The starting design was a 91-residue minibinder that lay against the C-terminal region of an SDR family NAD(P)-dependent oxidoreductase from Chloroflexota. All structures were computer models, and the effects on binding were predicted from them rather than measured.

Target sequence: MDTILITGATDGLGLALARHYLPTAERLILVGRRAFRDVPLTGFDPNAYCRVDLAHANGAEVIDNWLEARNIRHLDLLIHNAGTGYYGAIDRQPWTDIEQLVAVNVWAPIALTRQLLPCLHKRQGKVVFISSVAAMLPTPHYAVYGATKAALDGFARSLRVEMKGAIDVQIIHPGAARTGMHAKSGISREVMDWERFPPAEIVAQKIAKAITTKKPSVTIGVGNSLLGFAGLYLSRVIDRVMQRRQR

Starting design: MRYNLRFPSLEDFRAFLEDARRNPTEENFEMILDILEDVMFDDDPPFDFDPDADADDPDYREALRLYKYALRVAAFLIDALERRRRRRRRR

Computed backbone of the complex, before any changes:
């Protein structure tokens, strides 16, 4: 019977994870930036929704105060899923988008983990970082996004060693999933056919299964595992593979 | 076949990879890249992540091992083909 907090829970993969845990969690806390009336959270308790914009520096404190006001001082599972993306050449990405990417994808999960350590310690809980294959696979037009996910990986790996025996730390690397995020990024269907991606619900089920394991790092999908390994260690192979696909 | 579209068995897949390592040709390298791309980028690949099969199915585990080996053989072939190219230029 778990107290679970999920960031970025109002659409895409985060919503699919929220729906997965809803029937089994003792307490499911959802974090999102939109008003509850504007999100597709039918069947969820509006009193379990914490509205906060994680791009703001005080977001972790807002979440901690929200929990304290409700006498929630322990977490069994913290899922860092909130993230934002950008597709485009590096010289075309506005500085304000870069700052927001770093704030949401890197600073917020670091700050929130730091703030909520006492809650996780009380239950010997688990913190899960939803990273991406992009952390390992060099992907044109995702340079800042990939960098933020690689930074998250670096933080999680060091934290896992530091917290061994007190808190479980896990990194999960999904590949692409069929969500609204691609359309919001401005990428055309002619460049990326995201409707061919696996449904967010299927990816969420595999993530939830990975969360039950003691594996410190899990990549969702065999192809994604191979891409990630080649991206980190066999860069010349990945360069040749990506070169062939440019046509 | 279930884990690979280009071979009738995992044994044939393994035999190809071992031969390609011993016989580093451009044709073998391109075939290895074709095999890898079938799994890496297809929205309906010959197999996908399955933790139950990983625990219980030795054919799944062997297939995964062979794909990882294919990556290493590809890396070996890049080096081998570059060495042959440099030697021909010096003659």
């Amino acid at each position: 019977m778990d107290t679970i907090l999920i960031t970025g829970a109002t659409d895409g993969l985060g919503l699919a994870l929220a729906r997965h845990y809803l029937p089994t969690a003792e307490r499911l806390i959802l974090v999102g930036r939109r008003a509850f009336r504007d999100v597709p959270l039918t069947g969820f308790d509006p009193n379990a929704y914490c509205r906060v914009d994680l791009a703001h520096a005080n977001g972790a404190e807002v979440i901690d105060n929200w929990l304290e006001a409700r006498n929630i001082r322990h977490l069994d599972l913290l899922i860092h899923n909130a993230g934002t993306g950008y597709y485009g050449a590096i010289d075309r990405q506005p500085w304000t988008d870069i700052e927001q990417l770093v704030a949401v994808n890197v600073w917020a999960p670091i700050a929130l983990t730091r703030q909520l350590l006492p809650c996780l310690h009380k239950r010997q809980g688990k913190v899960v970082f939803i990273s991406s294959v992009a952390a390992m696979l060099p992907t044109p037009h995702y340079a800042v996004y990939g960098a933020t996910k690689a930074a998250l990986d670096g933080f999680a790996r060091s934290l896992r060693v530091e917290m061994k025996g007190a808190i479980d730390v896990q990194i999960i690397h999904p590949g692409a999933a069929r969500t609204g995020m691609h359309a919001k990024s401005g990428i055309s269907r002619e460049v990326m056919d995201w409707e061919r991606f696996p449904p967010a619900e299927i990816v969420a089920q595999k993530i939830a299964k990975a969360i039950t394991t003691k594996k410190p790092s899990v990549t969702i999908g065999v192809g994604n595992s191979l891409l990630g390994f080649a991206g980190l260690y066999l860069s010349r192979v990945i360069d040749r593979v990506m070169q062939r696909r440019q046509r | 076949m279930r884990y690979n579209l280009r071979f009738p068995s995992l044994e044939d897949f393994r035999a190809f990879l071992e031969d390609a390592r011993r016989n580093p040709t451009e044709e073998n390298f391109e075939m290895i890249l074709d095999i890898l791309e079938d799994v890496m980028f297809d929205d309906d690949p010959p197999f996908d992540f399955d933790p139950d099969a990983d625990a219980d199915d030795p054919d799944y585990r062997e297939a995964l091992r062979l794909y990882k080996y294919a990556l290493r053989v590809a890396a070996f072939l890049i080096d081998a083909l570059e060495r042959r190219r440099r030697r021909r230029r010096r003659r």

The binder's second and fourth helices and the segment between them covered a hydrophobic strip of the target, including Val222, Leu226, Leu227, Leu234, Val237 and Val241. Around it, binder acids met target bases: Glu30, Asp34 and Glu37 paired with Arg244, and Asp79 and Glu82 with Arg236, while Asp43, Asp48, Asp52 and Asp54 paired with Arg196, Lys206, Lys209 and Lys215, respectively. Throughout, residues numbered up to 91 are the binder's, and higher numbers are the target's. Each trial was compared with the parent sequence, the best design up to that point.

The first trial, phenylalanine in place of Asp48 and arginine in place of Tyr67, underperformed in silico. Asp48 had paired with Lys206 and hydrogen-bonded to the Val222 backbone, while Tyr67 had rested on Leu226. The variant could not be placed reliably, so a mismatch in polarity at these sites was only an inference.

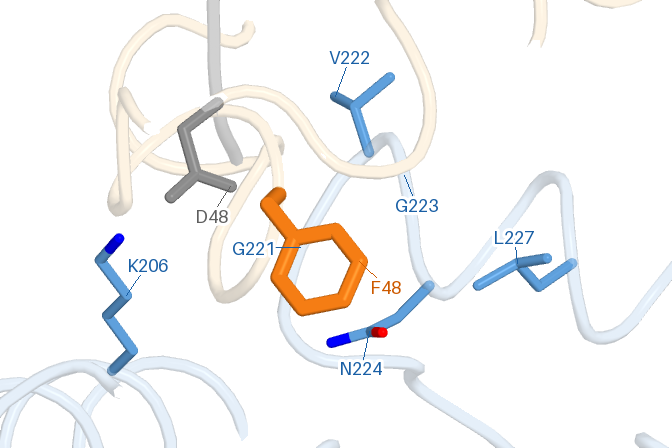
Phenylalanine in place of Asp48, laid onto the parent's pose near target Lys206 and Val222, with the old side chain gray, the new one orange and target residues blue. Here and below, any dashes link polar atoms that lie close in one sampled model; the description keeps to bonds found in a majority of the models.

Valine in place of Asp48, with lysine in place of Arg72, was predicted to weaken binding. Valine made no lasting contact, and Lys72 only grazed the target, as the arginine had. Losing the Asp48 carboxylate was a plausible cost in both trials.

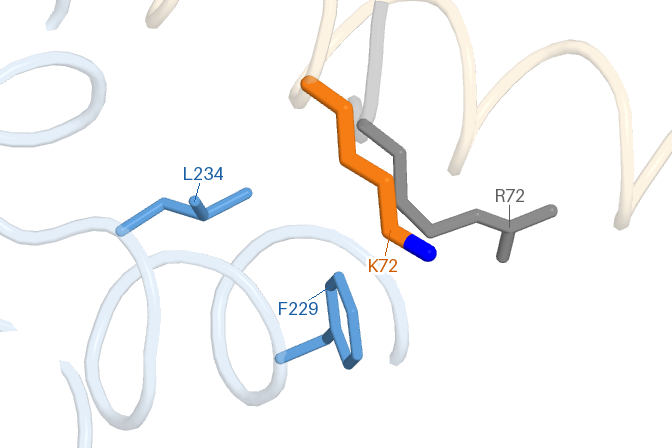
Lysine in place of Arg72, near target Phe229 and Leu234.

Asparagine in place of Ala75 and glutamate in place of Asp79 outperformed the parent sequence in silico, and both were carried forward. Asn75 settled against Leu234 and Val237, which alanine had scarcely reached, whereas position 79 gave up its salt bridge to Arg236. Glu30 and Leu33 also engaged Arg240. Fuller packing may have outweighed the lost charge pair, although neither edit was tested alone.

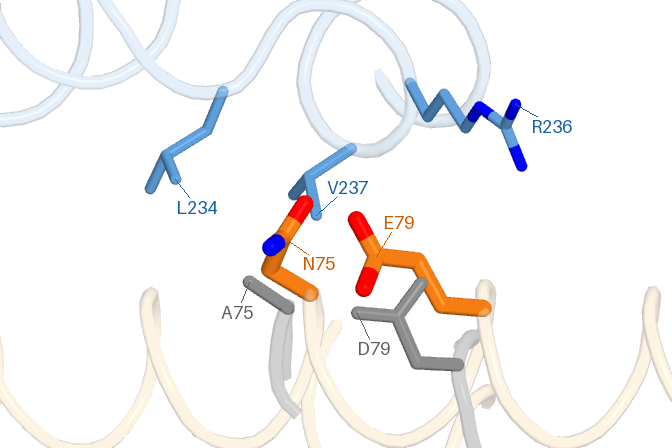
Asparagine in place of Ala75 and glutamate in place of Asp79, beside target Leu234, Arg236 and Val237.

Leucine in place of Val39 and tryptophan in place of Glu82 left predicted binding essentially unchanged. The larger Leu39 reached beyond Leu226 to Gly223 and Leu227, but Trp82 could not keep the salt bridge to Arg236. Gain and loss may have cancelled, and neither edit was kept.

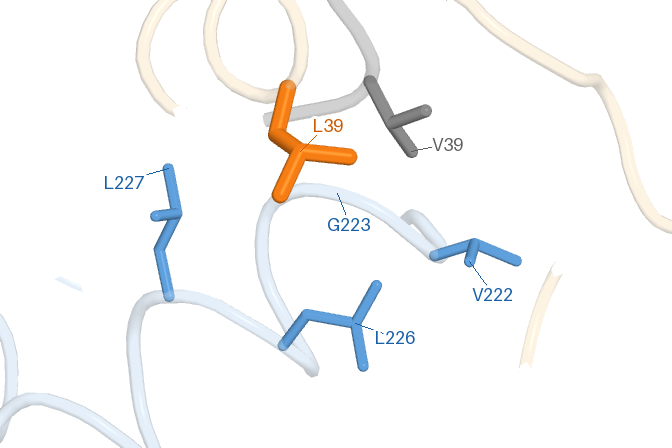
Leucine in place of Val39, near target Gly223, Leu226 and Leu227.

With glutamine in place of Glu26 and methionine in place of Phe41, the design underperformed in silico. The neutral amide lost a salt bridge to Arg240. The phenyl ring had lain against Leu227, Val241 and Arg245, whereas the flexible methionine merely brushed Arg245. Either loss could have been responsible.

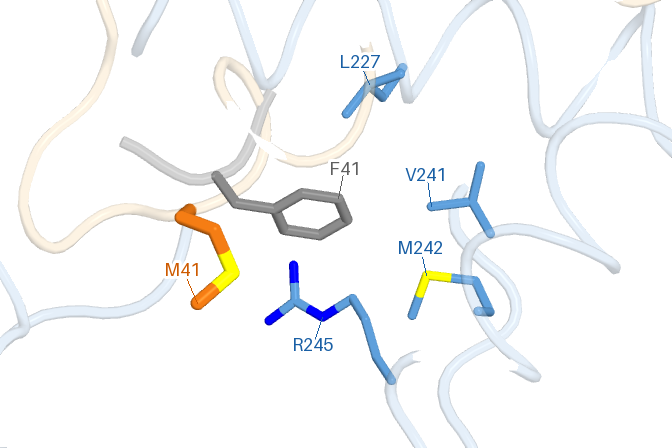
Methionine in place of Phe41, with target Leu227, Val241 and Arg245.

Leucine in place of both Met40 and Tyr67 was predicted to weaken binding. Leu40 kept Leu227 but lost Leu226, perhaps because its branched chain had less reach than methionine. Position 67 still touched Leu226, while Asn75 parted from Val237.

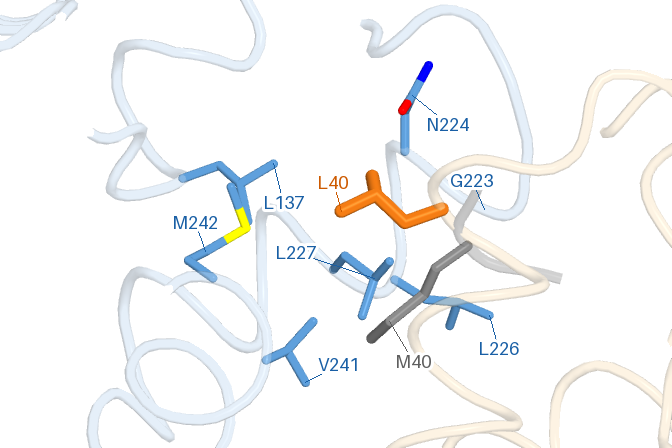
Leucine in place of Met40, near target Leu226 and Leu227.

Tyrosine in place of Leu33, with leucine in place of Phe41, performed about as well as the parent sequence in silico and was not retained. Tyr33 held Val241 and Arg244 but not Arg240, Leu41 kept only Arg245, and Glu30, Asp34 and Glu37 lost salt bridges. New fourth-helix contacts with Phe229, Leu234 and the Arg236 backbone may have compensated.

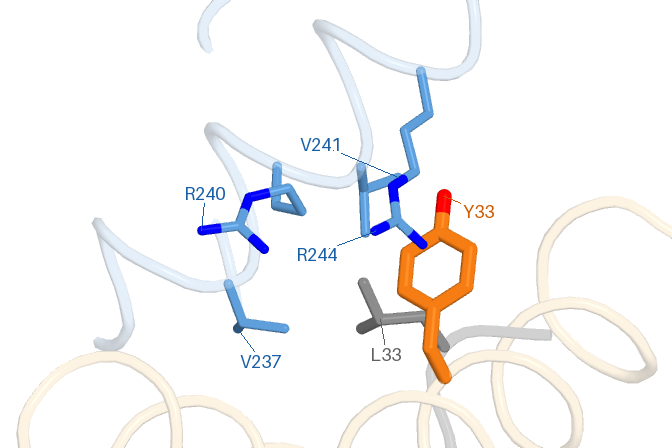
Tyrosine in place of Leu33, beside target Arg240, Val241 and Arg244.

The trial with tryptophan in place of Glu37 and phenylalanine in place of Tyr60 underperformed severely in silico. Glu37 had touched Val241 and paired with Arg244; the bulky, uncharged indole lay against Arg245 instead. Since position 60 stayed on Val222, the lost glutamate seemed the likelier cause.

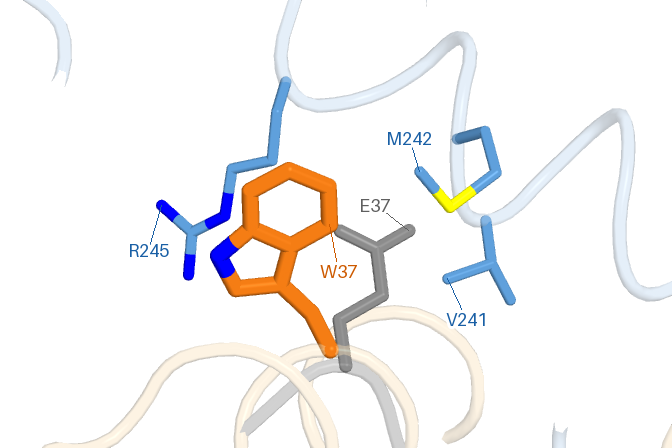
Tryptophan in place of Glu37 near target Val241 and Arg245, with the old binder laid onto the new pose.

Leucine in place of Ile35 and glutamate in place of Asn75 were predicted to weaken binding. Position 35 had no stable contact before or after. Glu75 kept Leu234 but lost Val237, suggesting that a longer, charged side chain fitted this hydrophobic spot poorly.

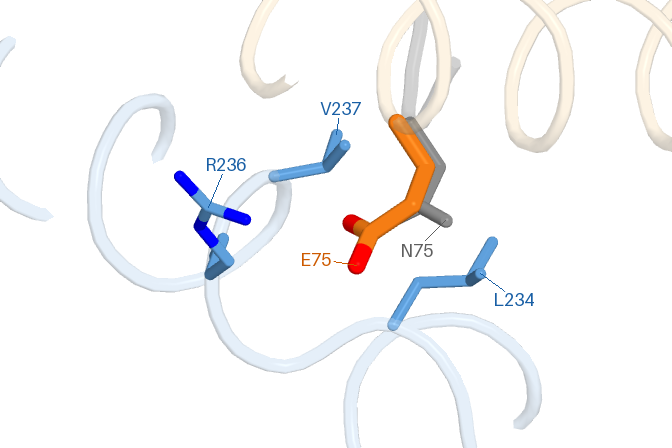
Glutamate in place of Asn75, with target Leu234, Arg236 and Val237.

A variant with glycine in place of both Pro51 and Ala74 underperformed in silico. The proline's contact with Val222 vanished, and position 74 now only skimmed Val237. Glycine offers little packing surface and may also have loosened the third and fourth helices.

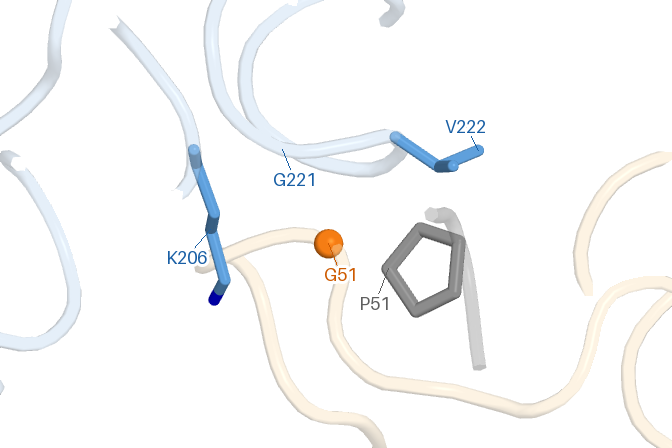
Glycine in place of Pro51, near target Lys206, Gly221 and Val222.

Threonine in place of Leu33, with isoleucine in place of Asn75, was predicted to weaken binding greatly. Leu33 had nestled against Arg240, Val241 and Arg244, and Asn75 against Leu234 and Val237. Beta-branched side chains may have suited these helical sites badly, but no dependable pose emerged to show why.

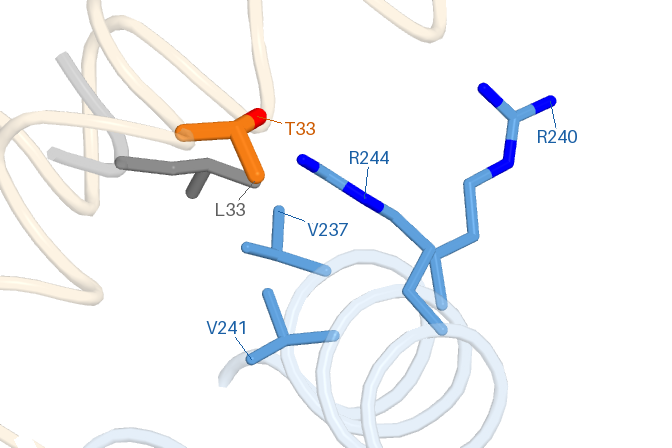
Threonine in place of Leu33, with target Arg240, Val241 and Arg244.

With leucine in place of both Glu37 and Tyr67, the design underperformed by a wide margin in silico. Its placement was too uncertain to assign contacts. Leucine could not, however, reproduce the salt bridge to Arg244, and both trials that removed Glu37 fared very poorly, which pointed to a need for the acid.

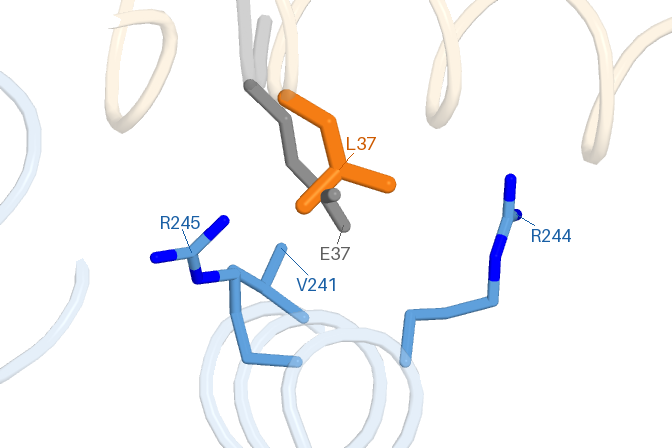
Leucine in place of Glu37, with target Val241, Arg244 and Arg245.

Arginine in place of Asn75 and lysine in place of Arg86 were predicted to weaken binding. Position 86 remained without a persistent target contact. Arg75, like glutamate before it, kept Leu234 and lost Val237, so length may have mattered more than the sign of the charge.

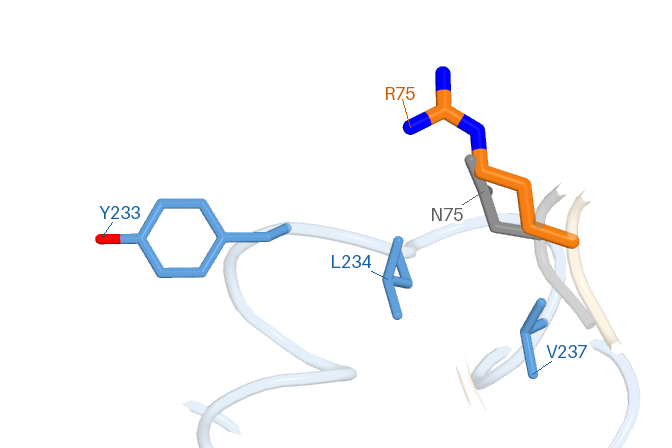
Arginine in place of Asn75, near target Tyr233, Leu234 and Val237.

Arginine in place of both Asp34 and Glu82 underperformed heavily in silico. The acids had formed salt bridges with Arg244 and Arg236, respectively. Their replacements set positive charges beside those same target arginines, probably turning attraction into repulsion.

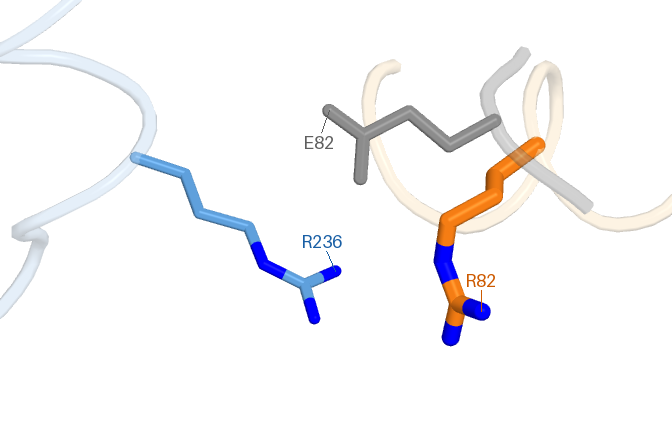
Arginine in place of Glu82, beside target Arg236.

Tyrosine in place of Lys68 and phenylalanine in place of Arg72 were predicted to strengthen binding greatly, and both joined the parent sequence. The old basic side chains had only grazed Leu226 and Leu234. Tyr68 now covered Ser225, Leu226 and Phe229, and Phe72, a helical turn away, also met Phe229. Burying this nonpolar patch under aromatic rings probably explained the gain, though their shares could not be separated. Asp48 also recovered its original contacts with Lys206 and Val222.

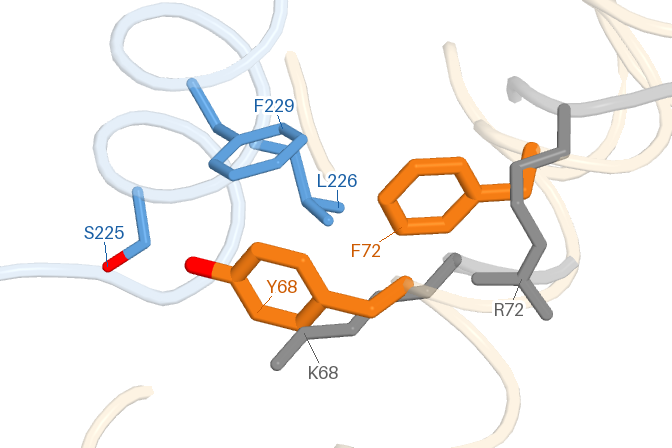
Tyrosine in place of Lys68 and phenylalanine in place of Arg72, with target Ser225, Leu226 and Phe229.

Tyrosine in place of Leu33, this time with asparagine in place of Asp52, underperformed in silico. The ring added Arg240 and Val241 to the existing contact with Arg244, but Asp34 and Glu37 again lost their salt bridges to Arg244, possibly through crowding. Position 52 also lost its charge pair with Lys209.

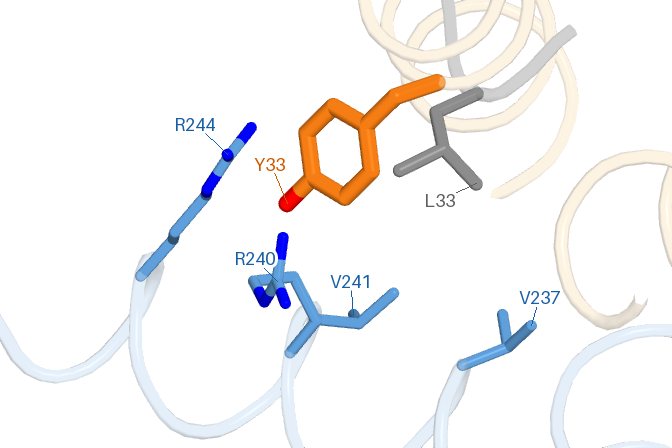
Tyrosine in place of Leu33, near target Val237, Arg240, Val241 and Arg244.

Asparagine in place of Asp43 and aspartate in place of Asn75 made no appreciable difference to predicted binding and were not kept. Asn43 traded the salt bridge to Arg196 for packing and a hydrogen bond to that residue's backbone. Asp75, similar in size to asparagine, held Leu234 and Val237 and added a salt bridge to Arg236. The loss of Asp48's polar contacts may have offset this.

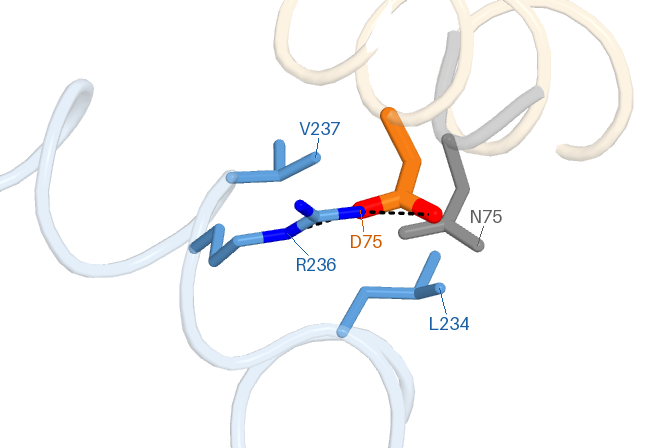
Aspartate in place of Asn75, beside target Leu234, Arg236 and Val237.

The best design overall carried tyrosine in place of Lys68, phenylalanine in place of Arg72, asparagine in place of Ala75 and glutamate in place of Asp79. It far outperformed the starting design in silico, and its interface was modelled with confidence.

Final design: MRYNLRFPSLEDFRAFLEDARRNPTEENFEMILDILEDVMFDDDPPFDFDPDADADDPDYREALRLYYYALFVANFLIEALERRRRRRRRR

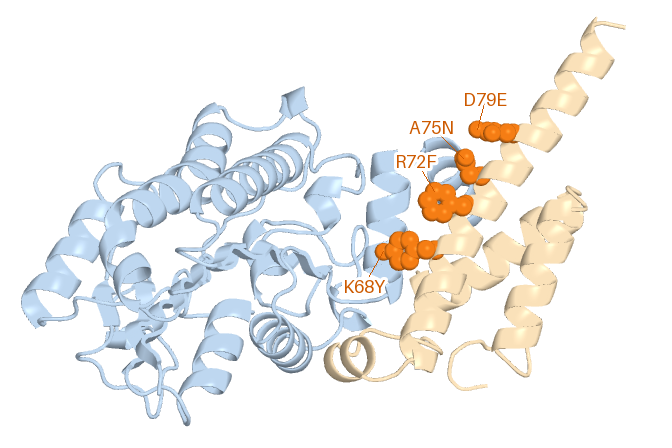
The whole final complex, with the target pale blue, the binder pale orange and the side chains that differ from the start as orange spheres.

Against this target, the predictions favored a hydrophobic binder face bordered by acids, although paired edits left each position's role an inference. The clearest gain came with aromatic rings at binder positions 68 and 72, over the target's Leu226 and Phe229. Position 75 was best served by a compact asparagine or aspartate touching both Leu234 and Val237. Leu33, Met40, Phe41, Tyr67 and Leu71 supplied further packing, and no replacement tried among them brought an improvement. At the rim, the predictions favored keeping Asp34 and Glu37 opposite Arg244, Asp48 opposite Lys206 and Asp52 opposite Lys209, while the acids at 43 and 82 appeared more tolerant of neutral replacements. They disfavored positive charge facing the target's Arg236 and Arg244, long charged side chains at 75, beta-branched residues at 33 and 75 together, and glycines at 51 and 74.